# Recognition of a Bifidobacterium subtile protein by an antibody Fv

The starting design was an antibody Fv set against the helices and loops of a putative transcription regulator from Bifidobacterium subtile. Nothing was measured experimentally: all structures and binding effects were computational predictions.

Target sequence: MHAARMSVRHGEYCPLDCTLGILSGKWKSIIVCRLMHEPLHFGEIHRSIPSCPKRTLAMQLAELEEDGIVARQVEHEGAVIRTRHSLTESGASLATIVRQMDEWGMEYLSRLSTLPDKTVQAA

Starting design: VH: EVQLVESGGGLVQPGGSLRLSCEASEITIKNQDMNWVRQAPGKGLEWVSIITKDGDTYYADSVKGRFTISRDNSKNTMYLQMNSLRAEDTAVYYCARSFGFGGRLFWGQGTLVTVSS VL: QSVLTQPPSVSAAPGQKVTISCSGSSSDTNLYGLSWYQQLPGTAPKLLIYDVIFRPSGIPDRFSGSKSGTSATLGITGLQTGDEADYYCGTWDDSTKEFVFGGGTKLTVL

Numbering ran sequentially along each chain. Heavy-chain Phe99 lay against target Met106 and Leu109, while heavy-chain Arg104 formed a salt bridge with target Asp102. Light-chain Tyr32 sat among target Arg34, His37, Leu40 and Ser48, and light-chain Phe54 covered target Met36 and Arg99. Each mutant was built on and compared with the baseline, the best design up to that point.

## Mutant 1

Under heavy-chain Asn31Thr and light-chain Asp51Tyr, the predicted interface became much weaker. The original residues had only grazed target Leu109 and His37, respectively. The mutant could not be placed reliably, so its contacts offered no explanation.

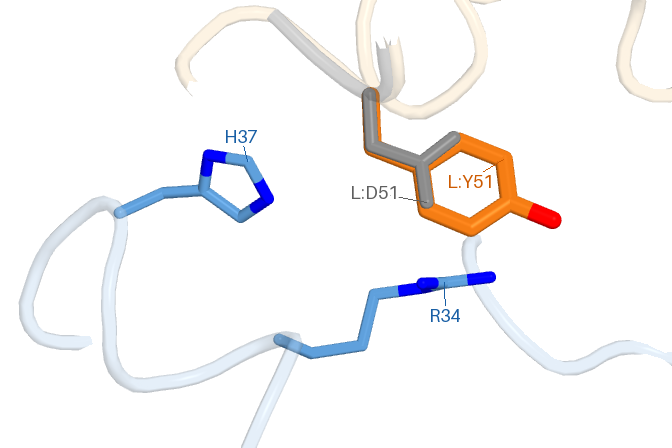
Light-chain Asp51Tyr is overlaid on the earlier pose near target Arg34 and His37, with the old side chain gray, the new orange and the target's residues blue. Only one of the repeated predictions is pictured each time, with dashes for its possible hydrogen bonds; a bond that most other predictions lack is treated as absent in the text.

## Mutant 2

For heavy-chain Thr28Gly and Arg104Pro with light-chain Tyr32Gln, the affinity prediction was a steep decline. No dependable pose emerged. Proline could not preserve the arginine's salt bridge to target Asp102, and glutamine lacked the tyrosine's broad ring; either loss may have contributed.

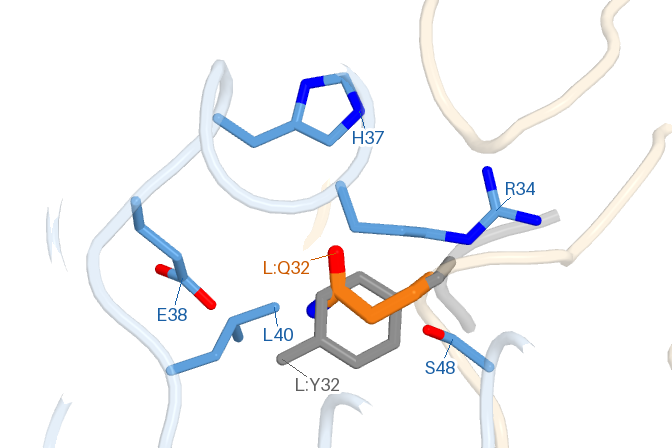
Light-chain Tyr32Gln is shown among target Arg34, His37, Glu38, Leu40 and Ser48.

## Mutant 3

In silico, heavy-chain Glu26Ile and Ile27Ser with light-chain Ile53Tyr improved affinity, making this the baseline. In CDR-H1, heavy-chain Ile26 gained a backbone-to-backbone hydrogen bond with target Ser113, while the new serine retained contact with target Ser110. Light-chain Tyr53 stayed against target His37, now joined by light-chain Phe54. Aromatic rings may suit that histidine, although no replacement was tested alone.

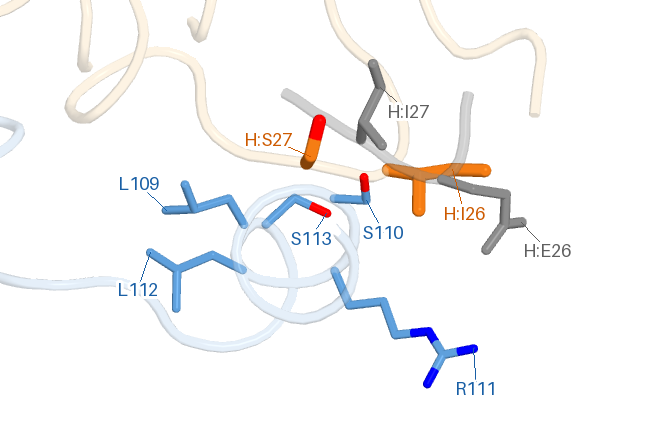
Heavy-chain Ile27Ser and Glu26Ile are shown beside target Leu109 through Ser113.

## Mutant 4

With light-chain Gly33Val, modelled binding came out stronger, and the replacement was kept. This CDR-L1 glycine had made no consistent target contact, whereas valine brushed target Arg34 and Ser48. Such light contact hardly explained the gain; the branched side chain may also have steadied the loop carrying light-chain Tyr32.

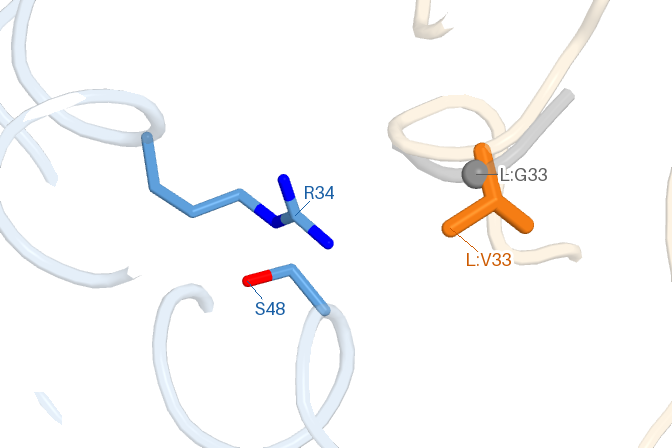
Light-chain Gly33Val is shown near target Arg34 and Ser48.

## Mutant 5

Once heavy-chain Ile26Val and light-chain Ser27Thr were in the sequence, predicted affinity was essentially unchanged, and the baseline stood. Valine, like isoleucine, only skimmed the region around target Ser113, and threonine lost a faint contact with target Arg47. Both were conservative replacements at the rim.

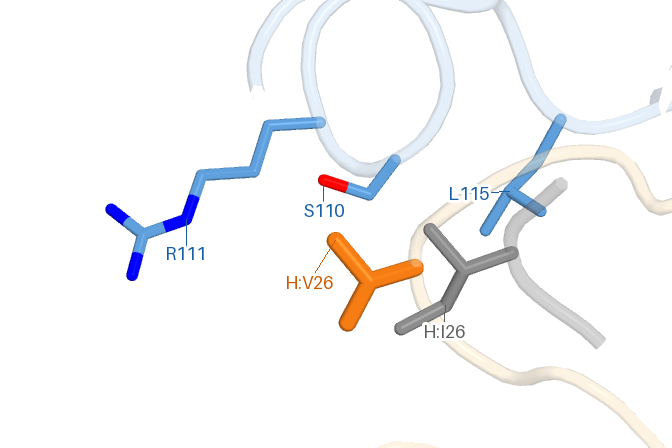
Heavy-chain Ile26Val is shown with target Ser110, Arg111 and Leu115.

## Mutant 6

Under heavy-chain Ile26Trp with light-chain Tyr32Gln and Tyr53His, the computed interface weakened. Tryptophan remained peripheral, and histidine still met target His37. Glutamine kept contact with target Leu40 and Ser48 but lost the packing against Arg34 and the hydrogen bond to Glu38. Those losses plausibly outweighed a new salt bridge between light-chain Asp51 and target Arg34.

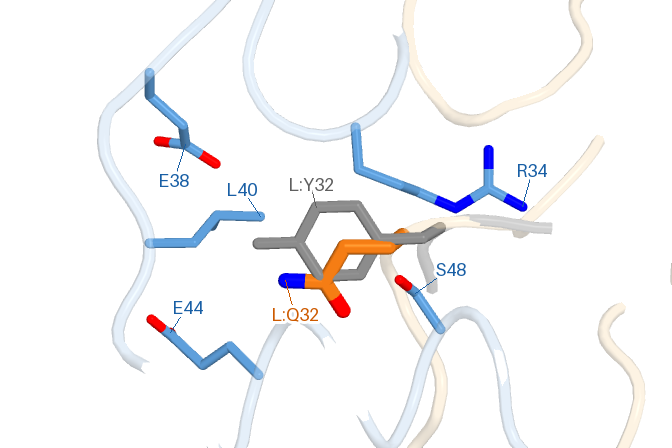
Light-chain Tyr32Gln is shown with target Arg34, Glu38, Leu40, Glu44 and Ser48.

## Mutant 7

For heavy-chain Ser27Gly with light-chain Phe54Ser and Arg55His, the prediction was a decline in affinity. The CDR-L2 phenylalanine had spanned target Met36, His37 and Arg99, whereas the small serine held none of them. Glycine also loosened the contact with target Ser110, so the cost may have been shared. The replaced arginine had made only marginal contacts.

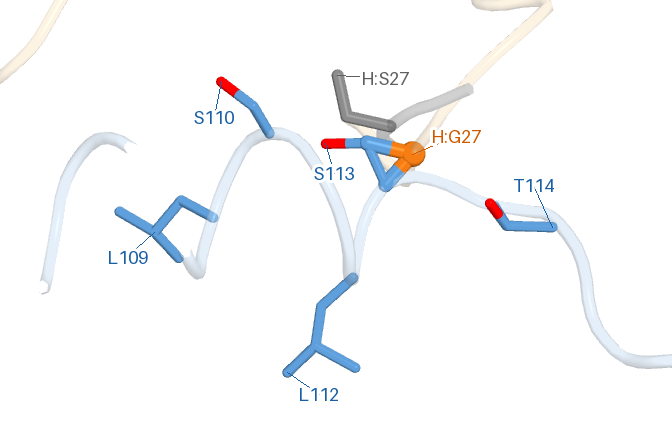
Heavy-chain Ser27Gly is shown near target Leu109, Ser110, Leu112 and Ser113.

## Mutant 8

In silico, light-chain Asn30Tyr and Tyr50Lys lowered affinity sharply. The asparagine's hydrogen bond to the backbone of target Arg47 disappeared, along with its packing against Ser48. The framework lysine exchanged packing against target Met106 for salt bridges to Asp102 and Glu103, but approached the positively charged Arg99, and the pose moved. The new ion pairs apparently could not make up for these disturbances.

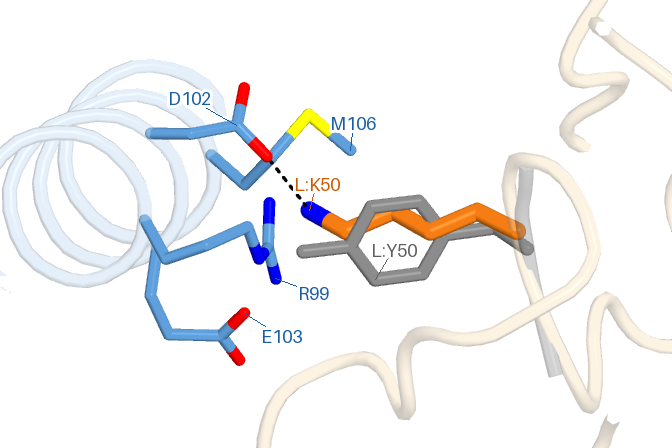
Light-chain Tyr50Lys is shown with target Arg99, Asp102, Glu103 and Met106.

## Mutant 9

With heavy-chain Thr28Leu and Phe99Arg plus light-chain Tyr50Leu, predicted binding came out far weaker. The original residues had rested against target Leu112, Leu109 and Met106, respectively. Introducing a charge beside this nonpolar surface may have been costly, but no trustworthy pose was available to support that reading.

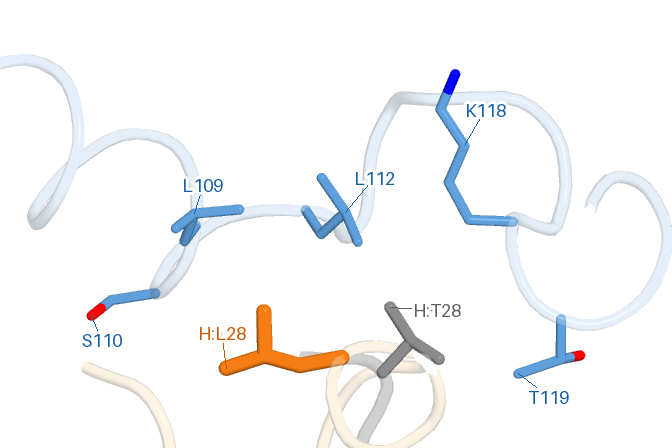
Heavy-chain Thr28Leu is overlaid on the earlier pose near target Leu109, Ser110 and Leu112.

## Mutant 10

Once heavy-chain Ile26Glu and Phe101Asn and light-chain Glu98Ser were introduced, expected affinity stayed about level, and the baseline was retained. Both heavy-chain positions made only glancing contacts before and after, and the light-chain position made no lasting ones. The tolerated return to glutamate suggested that heavy-chain Ile26 had not been essential to mutant 3's gain.

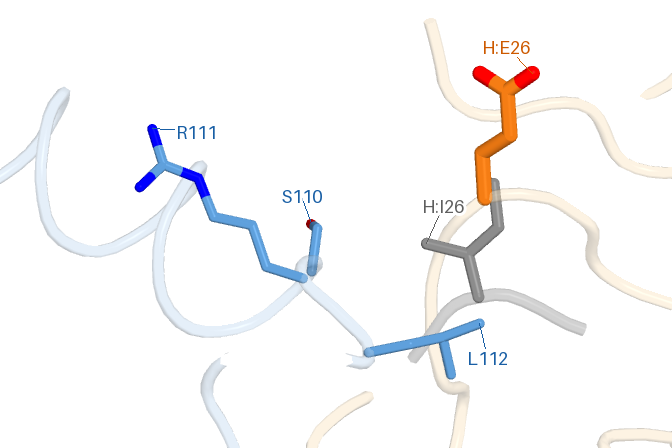
Heavy-chain Ile26Glu is shown beside target Ser110, Arg111 and Leu112.

## Mutant 11

Under heavy-chain Phe101Leu with light-chain Tyr32Asn and Tyr53Lys, the modelled interface became much weaker. Leucine reached target Pro50 and lysine still lay against target His37, but asparagine kept only target Leu40 among its predecessor's partners. As in mutant 6, shrinking light-chain Tyr32 seemed costly despite new contacts from nearby binder residues.

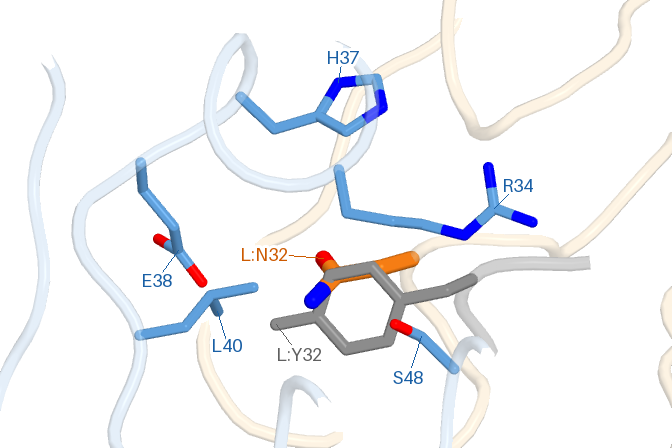
Light-chain Tyr32Asn is shown among target Arg34, His37, Glu38, Leu40 and Ser48.

## Mutant 12

For heavy-chain Arg104Trp and light-chain Phe54Met, computed affinity fell below the baseline. Tryptophan gave up the salt bridge to target Asp102 and the packing against Met106. Flexible methionine only skirted target His37 and Arg99, and the binder moved. Either replacement could have been responsible.

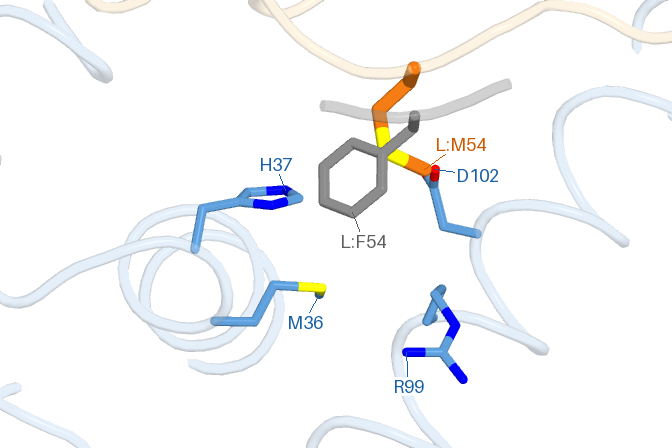
Light-chain Phe54Met is shown with target Met36, His37, Arg99 and Asp102.

## Mutant 13

In silico, heavy-chain Phe101Tyr with light-chain Ser27Arg and Phe54Lys reduced affinity greatly. The new tyrosine and arginine made little or no contact in an altered pose. Lysine abandoned the ring's packing and paired with target Asp102, while heavy-chain Arg104 lost its own bridge there, suggesting competition for the same carboxylate.

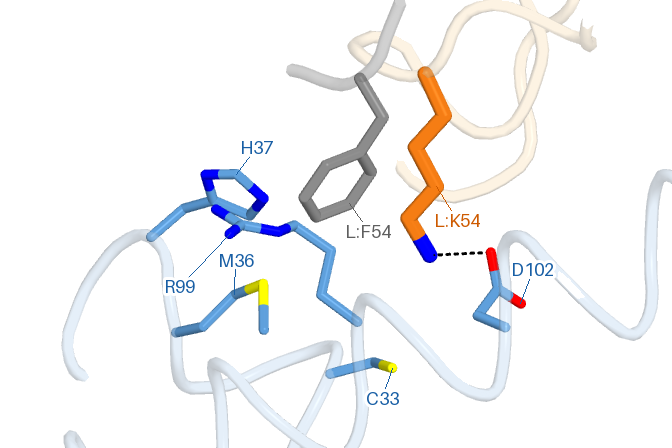
Light-chain Phe54Lys is shown near target Met36, His37, Arg99 and Asp102.

## Mutant 14

With heavy-chain Asn31Phe and Phe101Tyr, predicted binding came out stronger, and this became the baseline. Heavy-chain position 31 made no persistent contact before or after. In CDR-H3, phenylalanine had merely brushed target Ile30 and Ser51; tyrosine settled against both and Trp27, and hydrogen-bonded to target Lys26. The added hydroxyl was a plausible cause, though it was not tested alone and had made no such bond in mutant 13.

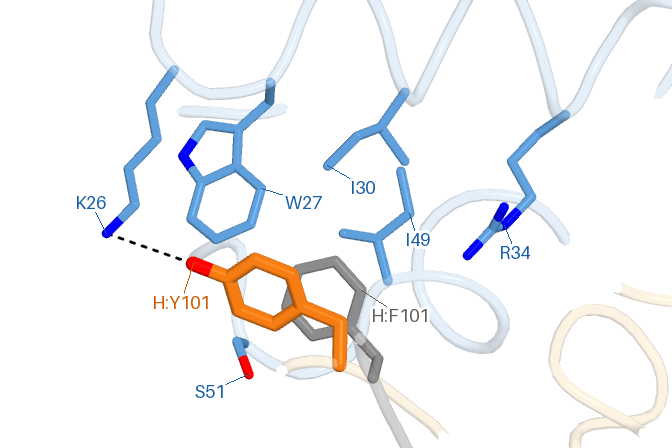
Heavy-chain Phe101Tyr is shown with target Lys26, Trp27, Ile30 and Ser51.

## Mutant 15

Once light-chain Asn30Ser and Phe54Ile were in place, predicted affinity was far lower. The shorter serine lost the hydrogen bond to the backbone of target Arg47. Isoleucine retained target Arg99 but not His37, suggesting that hydrophobicity alone could not stand in for a flat ring.

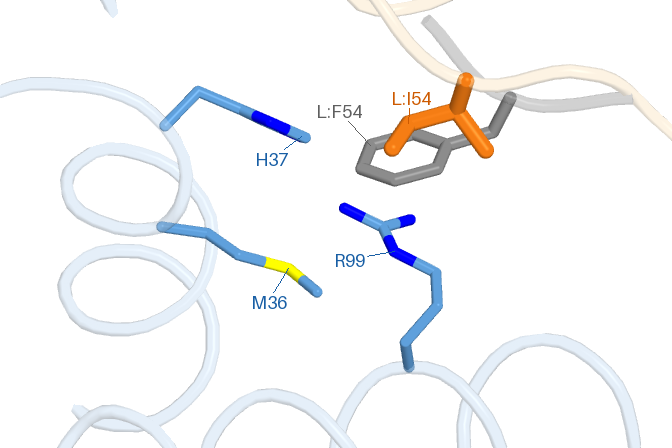
Light-chain Phe54Ile is shown beside target Met36, His37 and Arg99.

## Mutant 16

Under heavy-chain Phe99Tyr and light-chain Asn30Ser, the computed interface became weaker. Tyrosine preserved the packing against target Leu109. Serine again lost the hydrogen bond to target Arg47 and only grazed Ser48, making it the likelier cause.

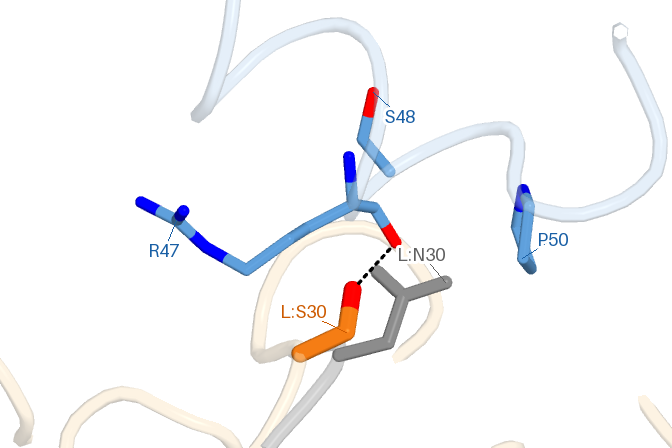
Light-chain Asn30Ser is shown with target Arg47, Ser48 and Pro50.

## What the target favored

Mutant 14 was the best design overall, with a confidently modelled interface and predicted binding far better than at the start. It carried heavy-chain Glu26Ile, Ile27Ser, Asn31Phe and Phe101Tyr, with light-chain Gly33Val and Ile53Tyr.

Final design: VH: EVQLVESGGGLVQPGGSLRLSCEASISTIKFQDMNWVRQAPGKGLEWVSIITKDGDTYYADSVKGRFTISRDNSKNTMYLQMNSLRAEDTAVYYCARSFGYGGRLFWGQGTLVTVSS VL: QSVLTQPPSVSAAPGQKVTISCSGSSSDTNLYVLSWYQQLPGTAPKLLIYDVYFRPSGIPDRFSGSKSGTSATLGITGLQTGDEADYYCGTWDDSTKEFVFGGGTKLTVL

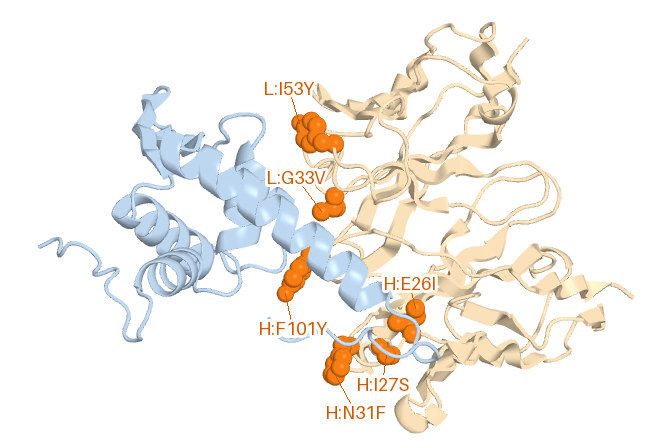
The final complex is shown with the target pale blue, the binder pale orange and side chains that differ from the start as orange spheres.

The predictions favored a broad aromatic surface. Light-chain Tyr32 lay against target Arg34, Leu40 and Ser48, light-chain Tyr53 and Phe54 against target His37, and light-chain Tyr50 and heavy-chain Phe99 against target Met106 and Leu109, respectively. Heavy-chain Tyr101 extended this surface to target Lys26 and Trp27.

The favored polar contacts joined heavy-chain Arg104 to target Asp102 and light-chain Asn30 to the backbone of target Arg47. Valine was preferred over glycine at light-chain position 33, the only replacement tested alone, while heavy-chain position 26 tolerated varied side chains.

Although the other replacements came in groups, the predictions argued against shrinking light-chain Tyr32, replacing light-chain Asn30 or Phe54, removing heavy-chain Arg104, or trading interface rings for positive charges, even where new salt bridges formed.